The target is a GNAT superfamily N-acetyltransferase from Streptomyces: MRRAHGDDEVRNWFSYVVVPKCETWVAVAEGSVIGLLVLDGEELEQLYLDPSWRGRGVGDRFMDLAKQQRPDGLGLWTFQVNGPAQRFYERHGFIAVEHTDGLRNEEHEPDVRYTWQPHE

The starting binder is a nanobody (VHH): DVQLQESGGGSVQAGGSLTLSCTASGLRLNLNTMGWYRQAPGKERELIATITFNGITVYKDSVQGRFIITRDNTGDNTKSTVTLQMNRLKPEDTAVYYCNTESLLTKKETWGQGTRVTVSS

Co-folded model of the target and the binder:
Amino acid sequence: MRRAHGDDEVRNWFSYVVVPKCETWVAVAEGSVIGLLVLDGEELEQLYLDPSWRGRGVGDRFMDLAKQQRPDGLGLWTFQVNGPAQRFYERHGFIAVEHTDGLRNEEHEPDVRYTWQPHE
Amino acid sequence: DVQLQESGGGSVQAGGSLTLSCTASGLRLNLNTMGWYRQAPGKERELIATITFNGITVYKDSVQGRFIITRDNTGDNTKSTVTLQMNRLKPEDTAVYYCNTESLLTKKETWGQGTRVTVSS
Repeated sequence: MRRAHGDDEVRNWFSYVVVPKCETWVAVAEGSVIGLLVLDGEELEQLYLDPSWRGRGVGDRFMDLAKQQRPDGLGLWTFQVNGPAQRFYERHGFIAVEHTDGLRNEEHEPDVRYTWQPHE
Repeated sequence: DVQLQESGGGSVQAGGSLTLSCTASGLRLNLNTMGWYRQAPGKERELIATITFNGITVYKDSVQGRFIITRDNTGDNTKSTVTLQMNRLKPEDTAVYYCNTESLLTKKETWGQGTRVTVSS
């Protein structure tokens, strides 16, 4: 089972090329891949940005794109220790709905469930 | 208001290449993202590629590596030309392709008239 665990994990290009059910978007700048967005159903599985390109609006673009592709809502998991990711998702209208002790994830790290819904 | 003029398109055999072009005219185009959507028969319109004023591109994985989007801007930000180079075309790329702009400030979109691309096996 795949989960979004913040942007400090590097995803190997070959991993997502062989997962045909996921919708993947690739950001490119200066001839290089600088980011990935992976959606699986209504799950935001991955949002990765090259460290040298962070803070330049690419993440905001990926989030806008994700919401455009999933207008009925999105969900994701991130670790509780990942304060920057949590602030990023909250700035984009995600709300924490469950905090866990992490016993069911591979890292055994406490995580948090975030969801986003369009305004009503 | 932004005005769009599309060109290109046509029919090719599978494996072939085509280039689509879209010129936007308006004010402060540095505040607009541009991109391409397509709509195959019986399918919903889907975004396939976008490009910012500064050249950051985002591609759907189904076209990444085969399609290349580029953008040339005038220095006064009143014209931008976006080009979609489509290589190694497949029959499933058959669709009407639409140029699009979106204002980063207002989120207002402007759409081209659509350009048909047909890829035969």

The site spans a target strand, T24 to V28, and a neighbouring helical surface bearing V58, R61, F62, D64 and Q68. The binder's CDR2 and adjoining framework pair with the strand backbone to backbone, while side chains from all three CDRs reach the helix. Numbering is sequential along each chain and follows no antibody scheme.

All structures and binding outcomes here are computational predictions, untested by experiment. Each candidate is built on, and compared with, the incumbent, the best design so far. Mutations always refer to the binder.

## Candidate 1: positions 58 and 59

V58→R + Y59→F changes two CDR2 residues. The valine packs against target W25, A27 and F62, while the tyrosine makes a backbone hydrogen bond with target V26 and rests on V28.

Predicted binding is far weaker, and no reliable pose emerges. Putting a charge into a hydrophobic patch is a plausible cause, though the lost tyrosine hydroxyl could also matter.

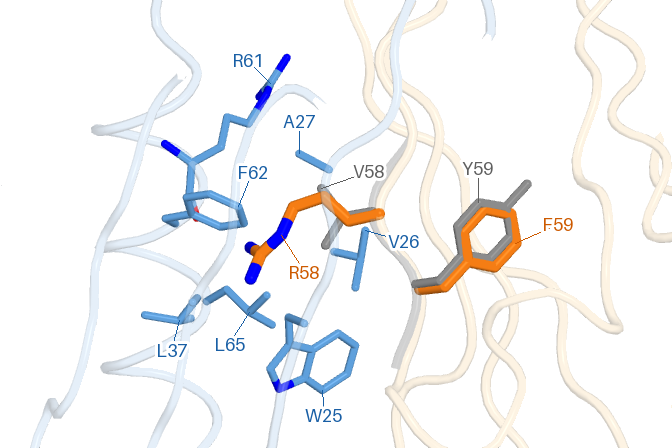
V58→R + Y59→F overlaid on the incumbent's pose near target W25, A27 and F62, with old side chains gray, new ones orange and target residues blue. Only one of the repeated predictions is pictured each time, with dashes for its possible hydrogen bonds; the discussion ignores those that don't recur across predictions.

## Candidate 2: position 104

L104→F replaces a CDR3 leucine that lies against target R61.

The candidate ranks worse. The phenylalanine finds no stable contact, and binder T33 loses its hydrogen bond to R61. The rigid ring may fit poorly beside the arginine.

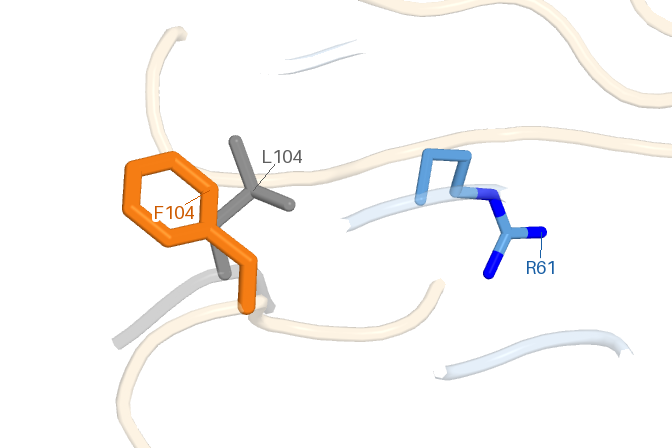
L104→F beside target R61.

## Candidate 3: positions 55 and 104

G55→N + L104→Q alters a CDR2 glycine that grazes target V28 and the leucine on target R61.

This design is predicted to bind more tightly and becomes the incumbent. N55 still only grazes V28, and Q104 brushes target R61 and D64. A polar amide may suit those charged neighbours, but the contacts do little to explain the gain, and neither mutation is isolated. Binder T33 again loses its hydrogen bond, so that bond appears dispensable.

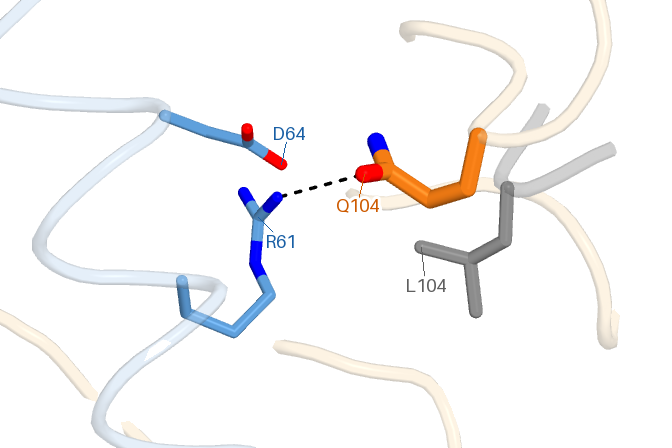
L104→Q with target R61 and D64.

## Candidate 4: positions 57 and 59

T57→F + Y59→S acts on the paired strand. T57 hydrogen-bonds to the backbone of target V28 through both its main chain and its side chain, and Y59 bonds to V26 and packs on V28.

The pair ranks worse. Both main-chain bonds survive, F57 packs on V28, and binder I56 gains contact with target W53. These additions apparently fail to repay the loss of the tyrosine's packing and the threonine's side-chain bond.

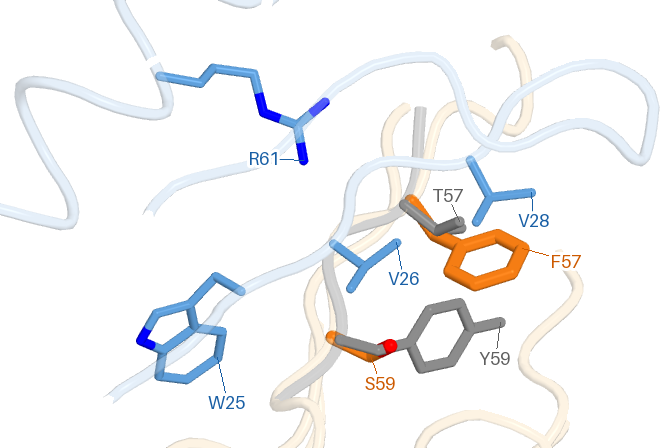
T57→F + Y59→S near target W25, V26, V28 and R61.

## Candidate 5: positions 33 and 57

T33→V + T57→N replaces a CDR1 threonine now in marginal contact with target R61, and the threonine doubly bonded to target V28.

Predicted binding is stronger, and both mutations carry forward. V33 packs against R61, while N57 keeps only the main-chain bond. Valine may suit the arginine's aliphatic stem, although the credit cannot be divided between the two.

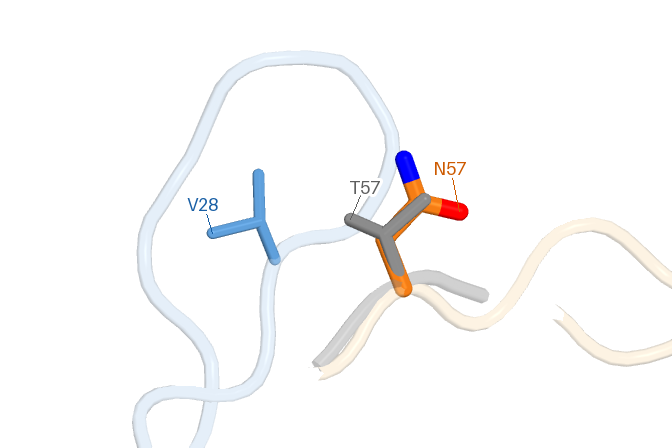
T57→N next to target V28.

## Candidate 6: position 59

Y59→W enlarges the aromatic residue that bonds to target V26 and leans on V28.

The result ranks far worse. The backbone bond persists and binder I56 reaches target W53, but the packing on V28 disappears. This single mutation suggests that the position needs a ring of the right shape, and that extra bulk is no substitute.

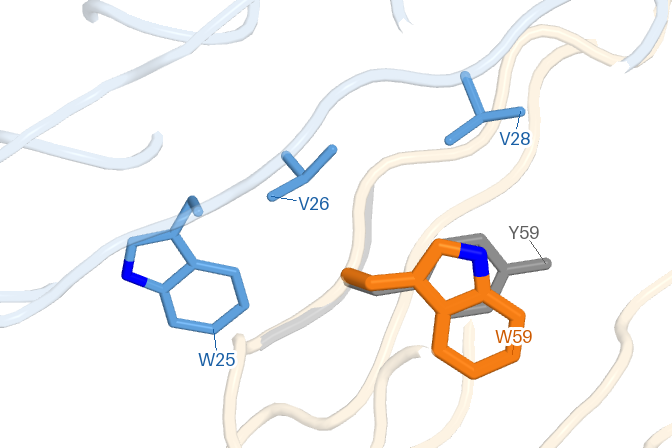
Y59→W with target W25, V26 and V28.

## Candidate 7: positions 50 and 59

T50→E + Y59→L changes a CDR2 threonine at the fringe of target R61, along with the tyrosine on target V26 and V28.

The design is predicted to bind more weakly. Binder E50 and E102 both form salt bridges with R61, though binder K107 now sits near that like charge. L59 keeps the backbone bond but loses V28. That recurring loss may outweigh the new ion pairs.

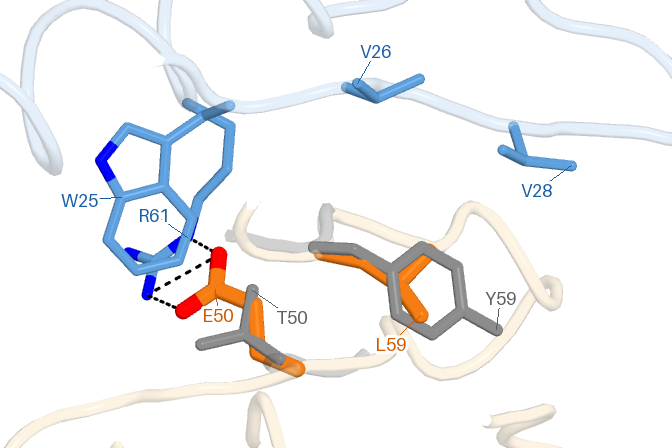
T50→E + Y59→L near target W25, V26, V28 and R61.

## Candidate 8: position 58

V58→K puts a lysine in place of the valine nestled against target W25, A27 and F62.

Predicted binding is much weaker, with no dependable pose. Lysine alone is enough to do this, probably because its charge would be stripped of water in a nonpolar pocket close to the positive target R61.

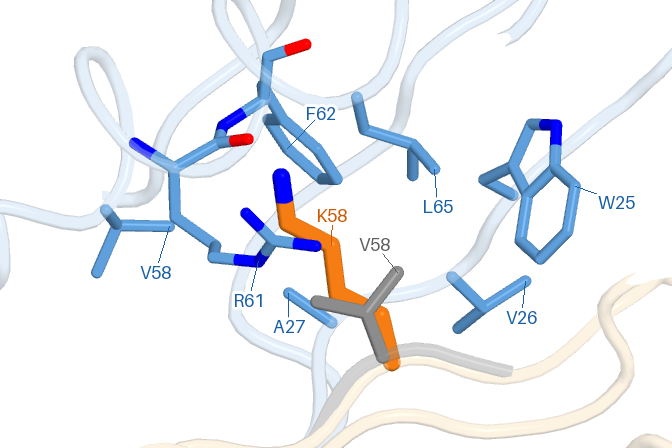
V58→K overlaid on the incumbent's pose among target W25, A27, R61 and F62.

## Candidate 9: positions 50 and 58

T50→V + V58→I makes two conservative changes, one at the edge of target R61 and one against target W25, A27 and F62.

The ranking is essentially unchanged, so the incumbent stays. V50 remains peripheral, I58 keeps the valine's partners and adds R61, and binder I56 touches target W53. The pocket seems to tolerate a somewhat larger hydrophobic residue.

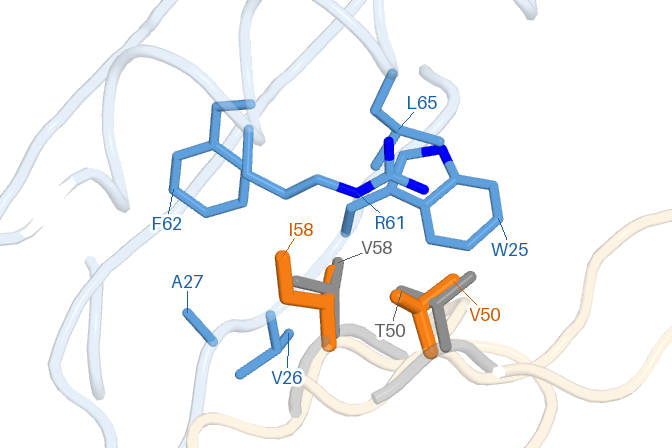
T50→V + V58→I with target W25, A27, R61 and F62.

## Candidate 10: positions 58 and 59

V58→W + Y59→V enlarges the residue on target W25, A27 and F62 and shrinks the one on target V26 and V28.

It ranks far worse and yields no trustworthy pose. Tryptophan may overfill the pocket, but removing the tyrosine could also account for the result.

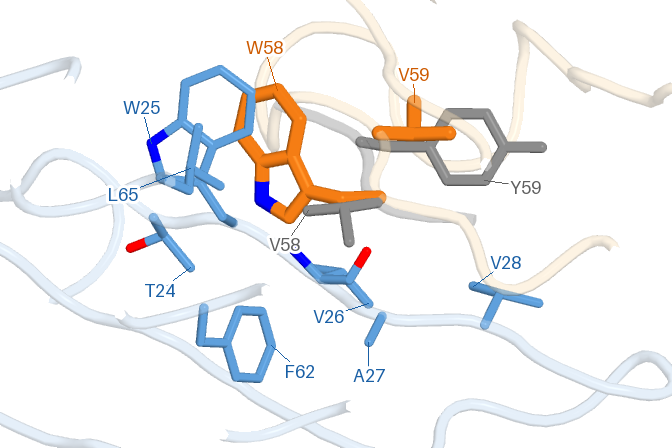
V58→W + Y59→V overlaid on the incumbent's pose near target W25, V26, V28 and F62.

## Candidate 11: positions 57 and 58

N57→K + V58→D replaces the asparagine paired with target V28 and the valine packed on target W25, A27 and F62.

This candidate is predicted to bind far more weakly, and its placement is uncertain. A buried carboxylate is the likelier culprit, though the lysine's share is unknown.

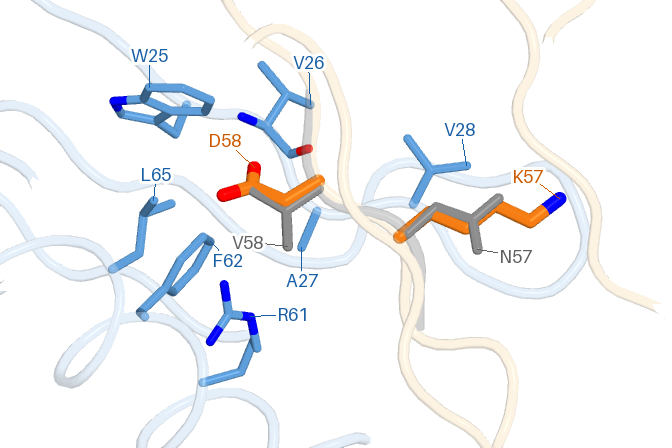
N57→K + V58→D overlaid on the incumbent's pose by target W25, A27, V28 and F62.

## Candidate 12: position 56

I56→L moves the branch point of a CDR2 side chain that packs on the target's V58.

Predicted binding is about the same, and the incumbent is retained. Leucine keeps that contact and adds target R61, which suggests that either hydrophobic shape serves here.

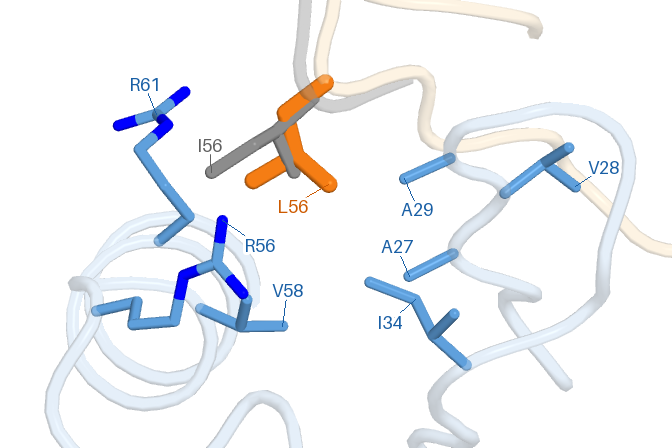
I56→L near target V28, I34, V58 and R61.

## Candidate 13: positions 56 and 59

I56→A + Y59→G trims the isoleucine on target V58 and the tyrosine on target V26 and V28.

The candidate ranks far worse, with no convincing pose. Two packing side chains go at once, and glycine may also loosen the paired strand.

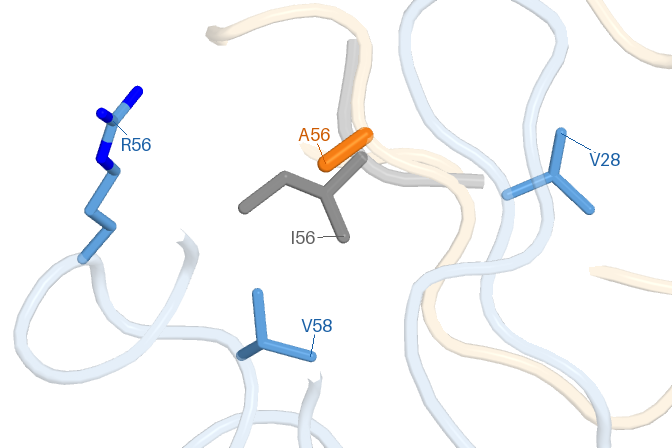
I56→A overlaid on the incumbent's pose near target V28, R56 and V58.

## Candidate 14: position 58

V58→F substitutes an aromatic ring for the valine on target W25, A27 and F62.

It is predicted to bind more tightly and takes over as incumbent. F58 gives up W25, keeps A27 and F62, and reaches the target's V58, R61 and L65. Elsewhere, binder I56 packs on target W53, binder K60 meets E23, and binder D61 adds a hydrogen bond to the T24 backbone. The ring probably fills the space between strand and helix more completely, seating its neighbours better too.

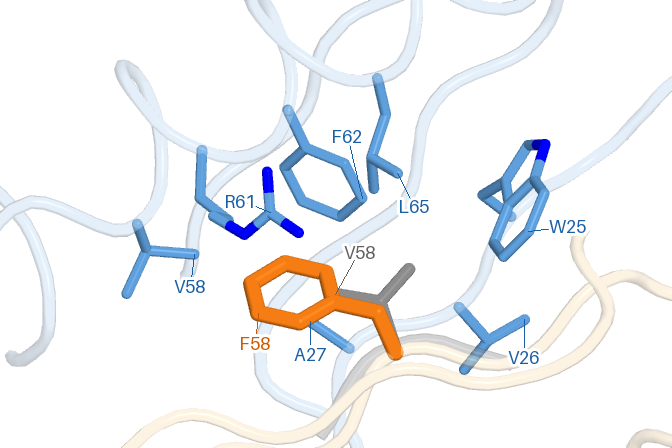
V58→F among target W25, A27, V58, R61, F62 and L65.

## Candidate 15: position 58

F58→D exchanges the ring touching target A27, V58, R61, F62 and L65 for a short acid.

Predicted binding is far weaker, and no pose is well supported. Even with target R61 nearby, a negative charge seems as unwelcome in this pocket as a positive one.

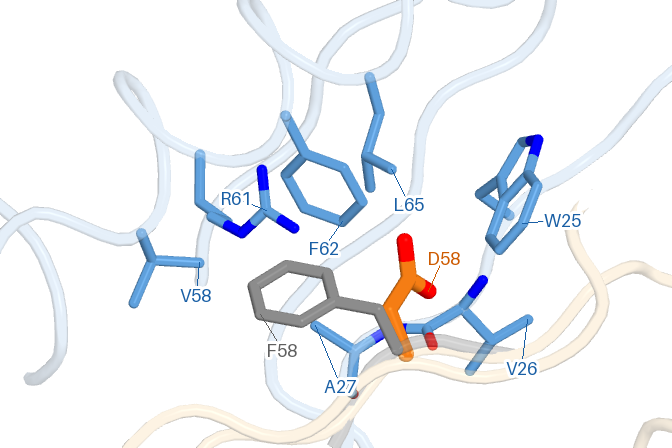
F58→D overlaid on the incumbent's pose near target A27, R61, F62 and L65.

## Candidate 16: positions 33 and 58

V33→S + F58→D changes the valine against target R61 and the ring between the target's strand and helix.

The combination ranks far worse, again without a credible pose. The aspartate does this by itself, so little can be learned about the serine.

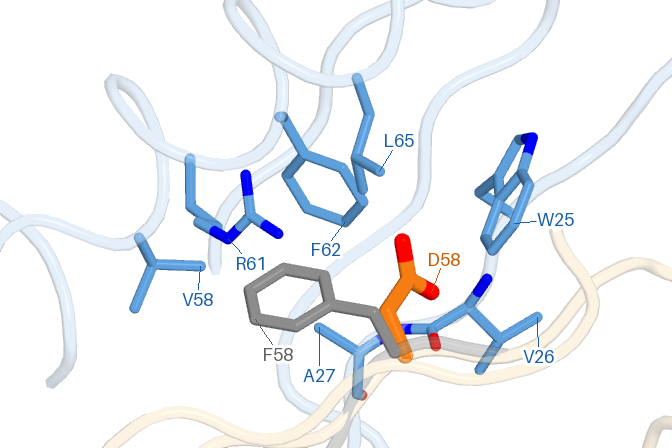
F58→D overlaid on the incumbent's pose with target W25, A27, F62 and L65.

## What the predictions favor

The best design is candidate 14, carrying T33→V + G55→N + T57→N + V58→F + L104→Q. It ranks far better than the start and has a confidently predicted interface.

Its sequence is: DVQLQESGGGSVQAGGSLTLSCTASGLRLNLNVMGWYRQAPGKERELIATITFNNINFYKDSVQGRFIITRDNTGDNTKSTVTLQMNRLKPEDTAVYYCNTESQLTKKETWGQGTRVTVSS

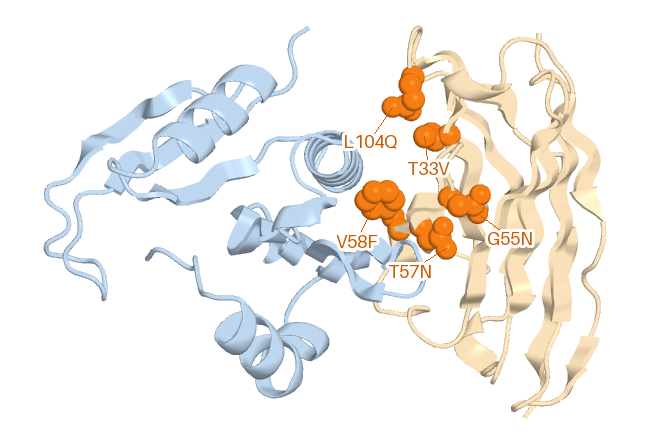
The final complex, with the target pale blue, the binder pale orange and side chains that differ from the start as orange spheres.

The predictions favor a binder that pairs its backbone at positions 57, 59 and 61 with target V28, V26 and T24, and anchors that pairing with hydrophobic side chains. Position 58 does best with phenylalanine, filling the pocket around target A27, F62 and L65, while valine and isoleucine are tolerated. Position 59 favors tyrosine on target V28, and position 56 accepts isoleucine or leucine against target V58.

Around target R61, the favored design has valine at 33, a hydrogen-bonding threonine at 50 and glutamine at 104. The gains involving 33 and 104 each come paired with an asparagine, at 57 and 55 respectively. Binder Y37 on target Q68, L47 and K60 on W25, Q64 on V26 and the K107 salt bridge to D64 persist in the final model but are never varied.

Above all, the predictions argue against charge of either sign at 58. They also disfavor phenylalanine at 104 and replacing Y59: every candidate lacking that tyrosine ranks worse, though only tryptophan is tried alone. Extra contacts, even salt bridges, do not by themselves guarantee stronger predicted binding.